Scientist: This site mixes charged side chains, exposed backbone and small greasy patches, so a binder has to repay the cost of stripping water from polar groups while covering the nonpolar ones. The target is the S1 motif domain of exoribonuclease 2 from Xenorhabdus bovienii, and the binder is an antibody Fv.

Target sequence: DKTFSAEIVDITRGGLRIRLVDNGAIAFVPGSFLHAVRDELQCSQETGSVLIKGEAVHRLNDIINVRIEEVRMETRNIVARPV

Starting Fv: VH: QVQLTESGPGLVAPSQSLSITCTVSGFELTSYILHWVRQPPGKGLEWLVVITEKGEAAYNSALKSRLSISKDNSKSQVFLKMNSLQTDDTAMYYCARDIPFEYWGQGTTLTVSS VL: DIELTQSPATLSVTPGDSVSLSCRASQSVDMELHWYQQKSHESPRLLIKYVFFLASGIPSRFSGSGSGTDFTLSINSVETEDFGMYFCQQTFQNPFTFGGGTKLEIK

Backbone model:
């Protein structure tokens, strides 16, 4: 259950792309990990922000803490969850 | 050990209301989200509603006018209320935890028949 | 609502065959596509999460692929315990819809 620091490097309709600070690995945070009531979640690439009920909870270049949920080494796919 | 158990009335007449309960153990409802999903006999799965750890809910719009969800964190119970029952509400009703749905209860059968 | 269309509806095979099951979404669901197995008289069981990742305890003969709107569940060398129903599900937006299912049955 190790926690990693990561920088938000992209915000898309599907969630966040993050870069782990310690090793530079790229991971994905699905929108469903940000908020299960998806109608209340706005991931805006235009403004570089994630809003929940209109309140900004993340911005591009924020440093956040995550746990690694899934790793597929063959393709270097990593899924992470904010803590 | 994570466990989810559904319970309900089993048989209900048309036009009545029911409440089904998901009783959980092995985790706190304040830390996880739960869903209700139903499955008519011999048919596929229909997602009904999610309730978040904070008690926020999103409903399947096709059923929203007839459903409400609530929970009692101290009793480890989640409740689904459904009004205006019809025979096509006959189904197995499951509660499930997480996204994607890693943990499922065994389900409880609801039959709507006169 | 996002519709998920699974094909074929029924797939009849002999143990040892390799198979692929299709799930197509009516709009992009990004990586929020998951697969479940359901055997007769049982609750669904999560097989694959986020297109690619095996759920805990799932054998490596199962794999997933695809992106956006077109997704595939593959079973390499079907075993007898694999027969049953398979459902895809999206969690990109509410309602979190399921596909209609593919029945995998013995030939």
């Amino acid at each position: 259950d190790k926690t990693f620091s990561a920088e938000i490097v992209d915000i898309t309709r599907g969630g966040l792309r993050i870069r782990l600070v310690d090793n530079g690995a790229i991971a994905f945070v699905p929108g469903s990990f940000l908020h299960a009531v998806r109608d209340e979640l706005q991931c805006s690439q235009e403004t570089g922000s994630v809003l929940i009920k209109g309140e900004a909870v993340h911005r591009l270049n924020d440093i956040i803490n995550v746990r690694i949920e899934e790793v597929r080494m063959e393709t270097r796919n990593i899924v992470a969850r904010p803590v | 050990q994570v466990q989810l158990t559904e319970s309900g009335p089993g048989l209900v007449a048309p036009s009545q209301s029911l409440s089904i309960t998901c009783t959980v153990s092995g985790f706190e409802l304040t830390s996880y989200i739960l869903h209700w999903v139903r499955q008519p006999p011999g048919k596929g799965l229909e997602w009904l509603v999610v309730i978040t750890e904070k008690g926020e809910a999103a409903y399947n719009s096709a059923l929203k006018s007839r459903l409400s969800i609530s929970k009692d964190n101290s009793k480890s119970q989640v409740f689904l209320k459904m009004n205006s029952l019809q025979t096509d509400d006959t189904a197995m009703y499951y509660c499930a935890r997480d996204i994607p749905f890693e943990y499922w209860g065994q389900g409880t059968t609801l039959t709507v028949s006169s | 609502d996002i519709e998920l269309t699974q094909s074929p509806a029924t797939l009849s095979v002999t143990p040892g065959d390799s198979v692929s099951l299709s799930c197509r979404a009516s709009q992009s669901v990004d990586m929020e596509l998951h697969w479940y197995q359901q055997k007769s008289h049982e609750s669904p069981r999560l097989l694959i999460k986020y297109v690619f990742f095996l759920a805990s305890g799932i054998p490596s003969r199962f794999s997933g692929s695809g992106s956006g709107t077109d997704f595939t569940l593959s079973i390499n060398s079907v075993e007898t315990e694999d027969f049953g129903m398979y459902f895809c599900q999206q969690t990109f937006q509410n309602p979190f819809t399921f596909g209609g299912g593919t029945k995998l049955e013995i030939k």

Colleague: All structures and binding effects here are computed predictions, not experimental findings. Binder residues are marked HC or LC, for heavy or light chain, and numbered sequentially along each. Each mutant is compared with the parent sequence, the best design so far.

Scientist: In the model, does LC N94V tighten or loosen the complex?

Colleague: It loosens it greatly. LC Asn94, in CDR-L3, hydrogen-bonds to the target backbone at Ala36 and Arg38 and rests against Arg38. Valine's side chain cannot make such bonds, which may explain why the mutant has no reliably predicted binding mode.

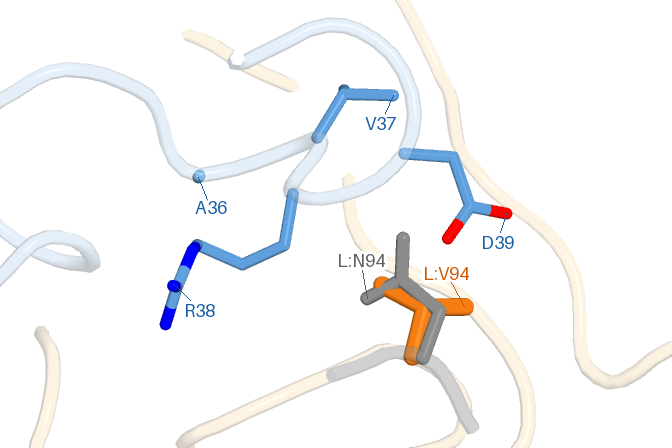
LC N94V near target Ala36, Val37, Arg38 and Asp39, with the old side chain gray, the new one orange and target residues blue. The close-ups each come from a single predicted structure, whose polar contacts are dashed; the description keeps to bonds found in a majority of the models.

Scientist: Will the target be bound less tightly after LC M31I?

Colleague: No, about equally tightly, by prediction. Methionine and isoleucine both lean on target Phe28 from CDR-L1, so either hydrophobic shape seems adequate. The parent sequence stays.

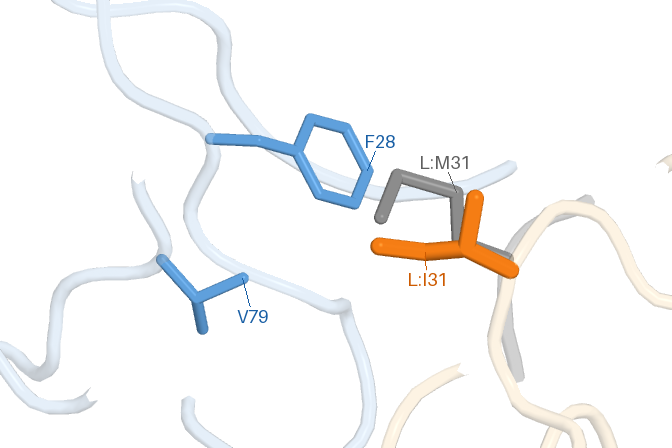
LC M31I beside target Phe28 and Val79.

Scientist: Would HC I99E be expected to raise or lower binding?

Colleague: Lower it, most likely. HC Ile99, in CDR-H3, sits against target Ser32 and Ala36. Glutamate trades that for a salt bridge to Arg38, while LC Asn94 loses its hold on Ala36 and Arg38. The new charge pair apparently disrupts more than it adds.

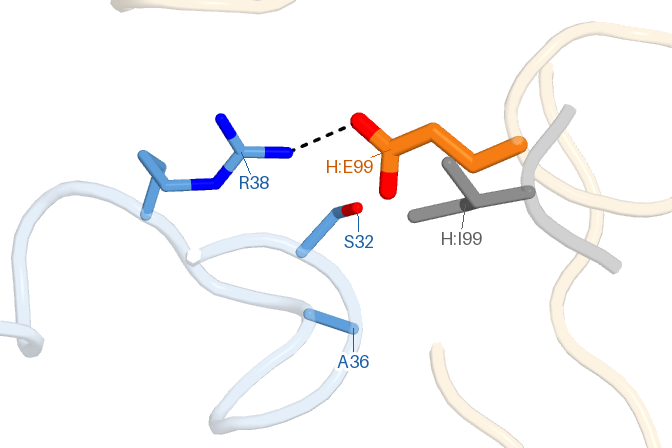
HC I99E with target Ser32, Ala36 and Arg38.

Scientist: How would you categorise LC F92E?

Colleague: Strongly affinity-reducing, in the prediction. The backbone at this CDR-L3 position bonds to target Arg38 either way, but ring packing against Arg13 gives way to a salt bridge. LC Asn94 also loses its bond to Ala36, so the loop may sit less well.

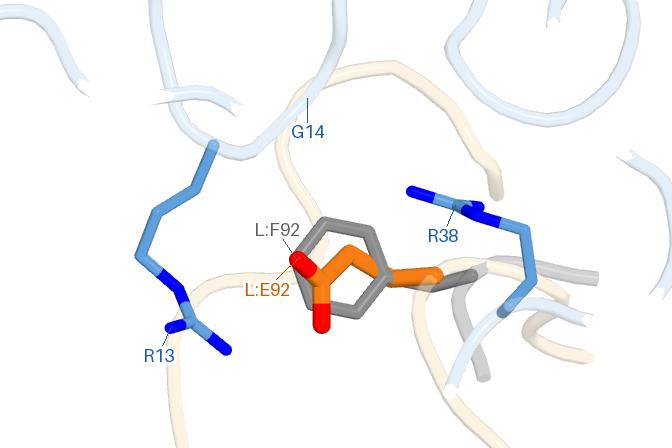
LC F92E with target Arg13, Gly14 and Arg38.

Scientist: Does HC A58W tighten or loosen the modelled complex?

Colleague: It loosens it considerably. HC Ala58, in CDR-H2, touches target Val37. Tryptophan keeps that contact and reaches Asp39, even hydrogen-bonding to it, but the bond from LC Asn94 to Ala36 goes again. Its bulk probably displaces this stretch of the target.

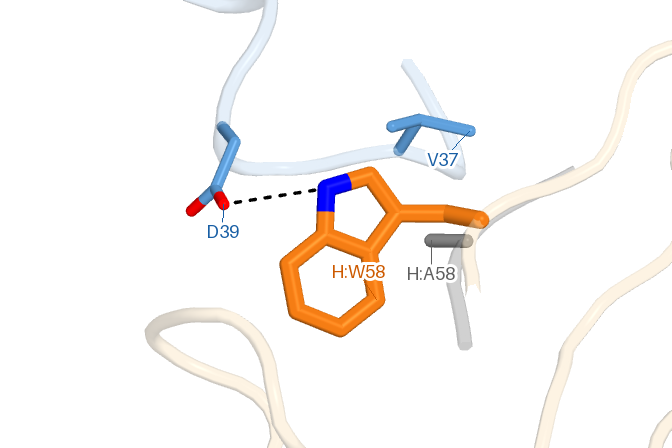
HC A58W beside target Val37 and Asp39.

Scientist: Is the target held less tightly after LC F53P?

Colleague: Yes, less tightly, the model suggests. LC Phe53, in CDR-L2, spreads across target Glu70, Val71, Arg72, Asn77 and Val79. Proline reaches only Glu70, and the lost coverage is a likely cause.

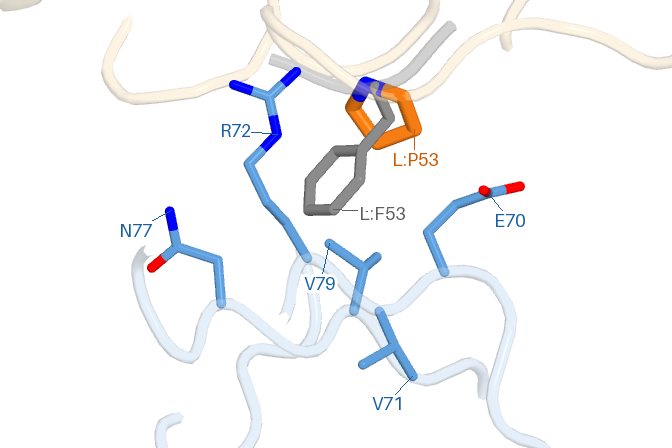
LC F53P with target Glu70, Val71, Arg72, Asn77 and Val79.

Scientist: Should LC K49H raise or lower binding?

Colleague: Neither; predicted binding is about unchanged. LC Lys49, a framework residue, lies against target Glu70 and forms a salt bridge with it. Histidine keeps the packing and hydrogen-bonds instead, so a full positive charge seems unnecessary. The lysine stays in the parent sequence.

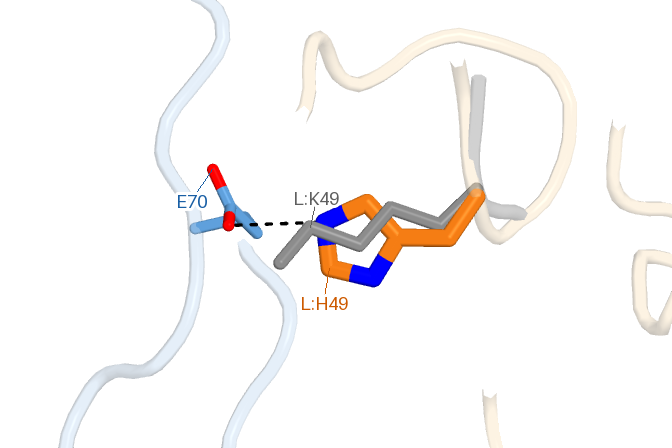
LC K49H beside target Glu70.

Scientist: Which category does LC F53I fall into?

Colleague: Affinity-reducing, as modelled. Isoleucine touches target Glu69, Glu70 and Val79 but abandons Val71, Arg72 and Asn77. LC Phe52 picks up Glu70 and Val79, while LC Lys49 loses Glu70. Taken with proline, this suggests the patch suits a broad, flat ring.

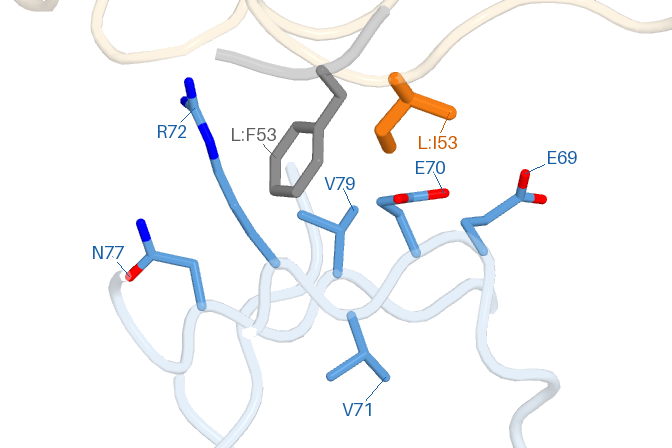
LC F53I with target Glu69, Glu70, Val71, Arg72, Asn77 and Val79.

Scientist: In the model, does LC Q27M tighten or loosen the complex?

Colleague: Neither, to any real extent. LC Gln27, in CDR-L1, only grazes target Arg13, and methionine makes no lasting contact. The position looks peripheral, and the substitution is not kept.

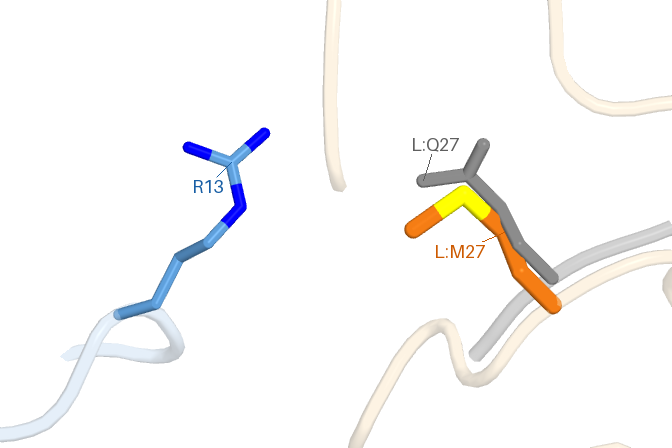
LC Q27M near target Arg13.

Scientist: Will the target be bound less tightly after LC K49S?

Colleague: No, more tightly, by prediction, and this mutant becomes the parent sequence. Serine gives up the salt bridge and only brushes target Glu70. HC Glu56 gains packing against target Lys53, but it also does so in the neutral LC M31I and LC K49H mutants. The contacts don't explain the gain; perhaps a small side chain fits more easily than lysine or histidine.

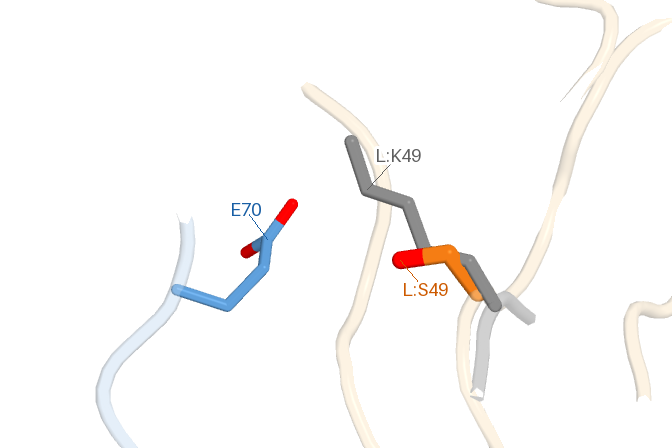
LC K49S beside target Glu70.

Scientist: Would you expect LC E32L to raise or lower binding?

Colleague: Lower it sharply, most likely. LC Glu32, in CDR-L1, hydrogen-bonds to the backbone of target Gly31 and Ser32 and to the Ser32 side chain, and pairs with Arg38. Leucine offers only nonpolar contact with Gly14, Phe28 and Pro30. The bonds from LC Tyr50 to Ser32 and LC Asn94 to Ala36 also go, and scattered new contacts evidently fail to replace this network.

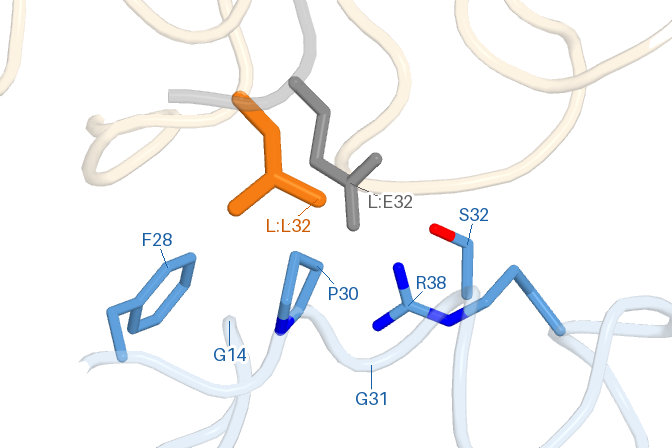
LC E32L with target Gly14, Phe28, Pro30, Gly31, Ser32 and Arg38.

Scientist: How would you classify LC F52E?

Colleague: Affinity-enhancing, in the prediction, so it joins the parent sequence. By now LC Phe52, in CDR-L2, rests only on target Asn77. Glutamate lies along Arg72 and Asn77, forms a salt bridge with Arg72, and hydrogen-bonds to Thr75 and Asn77. LC Ser49 also gains a bond to Glu70. A carboxylate plausibly suits this polar corner better than a ring.

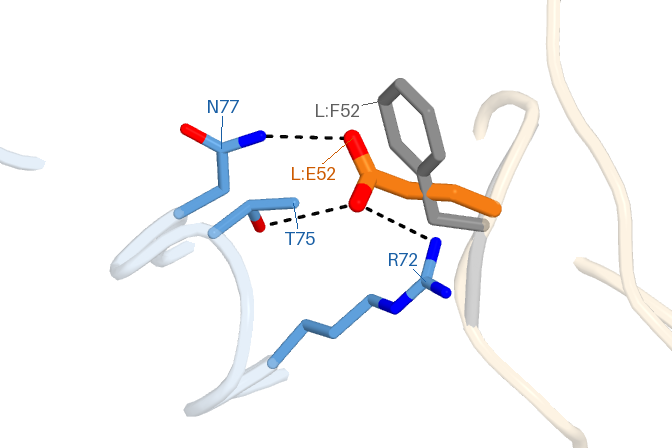
LC F52E with target Arg72, Thr75 and Asn77.

Scientist: Does LC E32K tighten or loosen the modelled complex?

Colleague: It loosens it greatly, and no dependable arrangement emerges. Lysine cannot accept the hydrogen bonds that glutamate takes from target Gly31 and Ser32, and it would bring positive charge toward Arg38. Like leucine, it points to a need for the carboxylate.

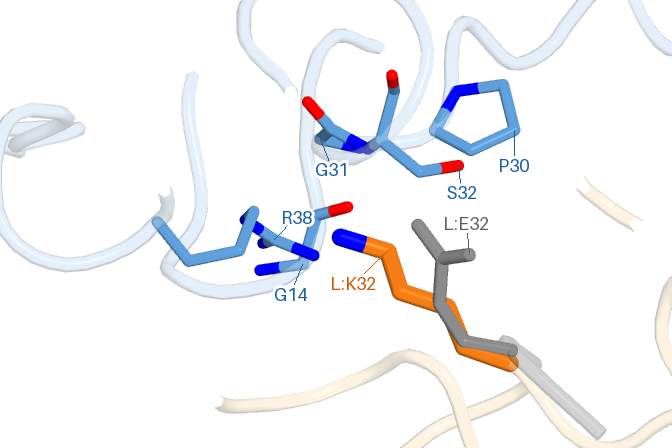
LC E32K laid onto the parent sequence's pose, with target Gly14, Pro30, Gly31, Ser32 and Arg38.

Scientist: Is the target held less tightly after LC F96Y?

Colleague: Yes, far less tightly, the model suggests. Both rings lie against target Arg38 from CDR-L3, and tyrosine adds a hydrogen bond to the Ala36 backbone. But LC Asn94 loses its contacts with both residues. The hydroxyl may compete with that asparagine, and new packing on Ala36 by HC Ile33 and HC Ile99 doesn't compensate.

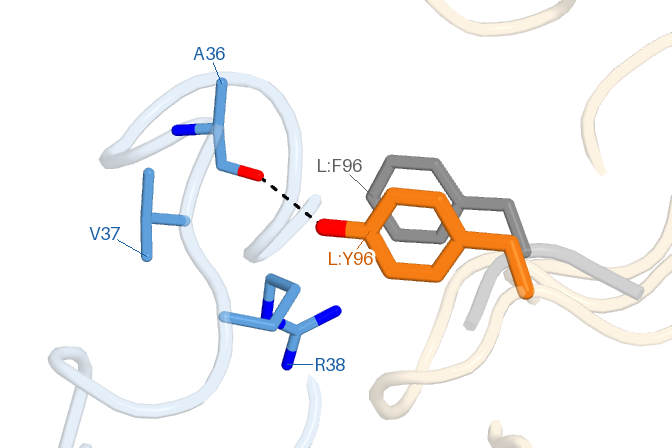
LC F96Y with target Ala36, Val37 and Arg38.

Scientist: Would LC F92D be expected to raise or lower binding?

Colleague: Lower it, most likely. In this parent sequence, LC Phe92 makes only its backbone bond to target Arg38. Aspartate keeps that, and both it and LC Asp30 form salt bridges with Arg13. The contacts don't account for the loss. Since both acids fare poorly here, the ring may support the loop, or the charge may be costly to desolvate.

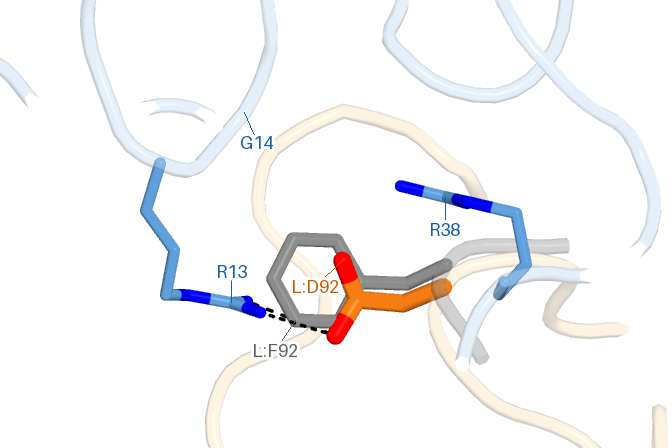
LC F92D with target Arg13, Gly14 and Arg38.

Scientist: And the category for LC Y50F?

Colleague: Affinity-enhancing, as modelled, and it is carried forward. This CDR-L2 ring keeps its place on target Pro30, Phe33 and Val79 while losing its hydrogen bond to Ser32. Elsewhere, HC Asp98 gains a salt bridge to Arg81 and LC Glu32 settles against Pro30. Shedding the hydroxyl may let the ring sit better on this nonpolar patch.

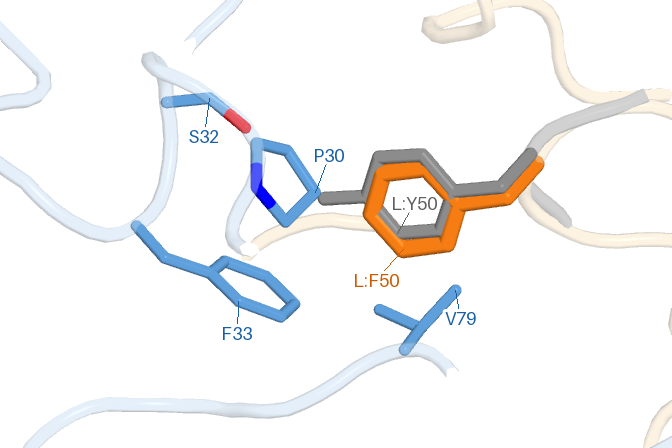
LC Y50F with target Pro30, Ser32, Phe33 and Val79.

Scientist: Which design is best overall?

Colleague: The one combining LC K49S, LC F52E and LC Y50F. It is predicted to bind far better than the starting Fv, with a confidently modelled interface.

Final Fv: VH: QVQLTESGPGLVAPSQSLSITCTVSGFELTSYILHWVRQPPGKGLEWLVVITEKGEAAYNSALKSRLSISKDNSKSQVFLKMNSLQTDDTAMYYCARDIPFEYWGQGTTLTVSS VL: DIELTQSPATLSVTPGDSVSLSCRASQSVDMELHWYQQKSHESPRLLISFVEFLASGIPSRFSGSGSGTDFTLSINSVETEDFGMYFCQQTFQNPFTFGGGTKLEIK

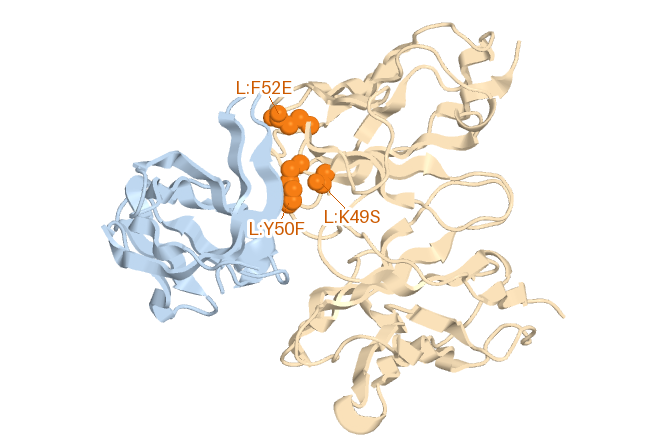
The whole final complex, with the target pale blue, the binder pale orange and side chains that differ from the start shown as orange spheres.

Scientist: So what does this target want from a binder?

Colleague: The predictions favor a precise polar core: LC Glu32 meeting target Gly31, Ser32 and Arg38, and LC Asn94 bonding to the backbone of Ala36 and Arg38. Around it they favor phenylalanine at LC 92 and LC 96, a small residue at HC 58 and a hydrophobic one at HC 99.

Along the target's strands, they favor small serine at LC 49 near Glu70, a plain aromatic ring at LC 50 over Pro30, Phe33 and Val79, glutamate at LC 52 facing Arg72, and phenylalanine at LC 53. LC 27 and LC 31 tolerate the substitutions tried.

They argue against removing the core's polar groups, shrinking LC Phe53, or placing acids at LC 92 or HC 99 just because an arginine is near. Above all, avoid adding a contact at the expense of LC Asn94, since every mutant that loses its bond to target Ala36 is predicted to bind worse.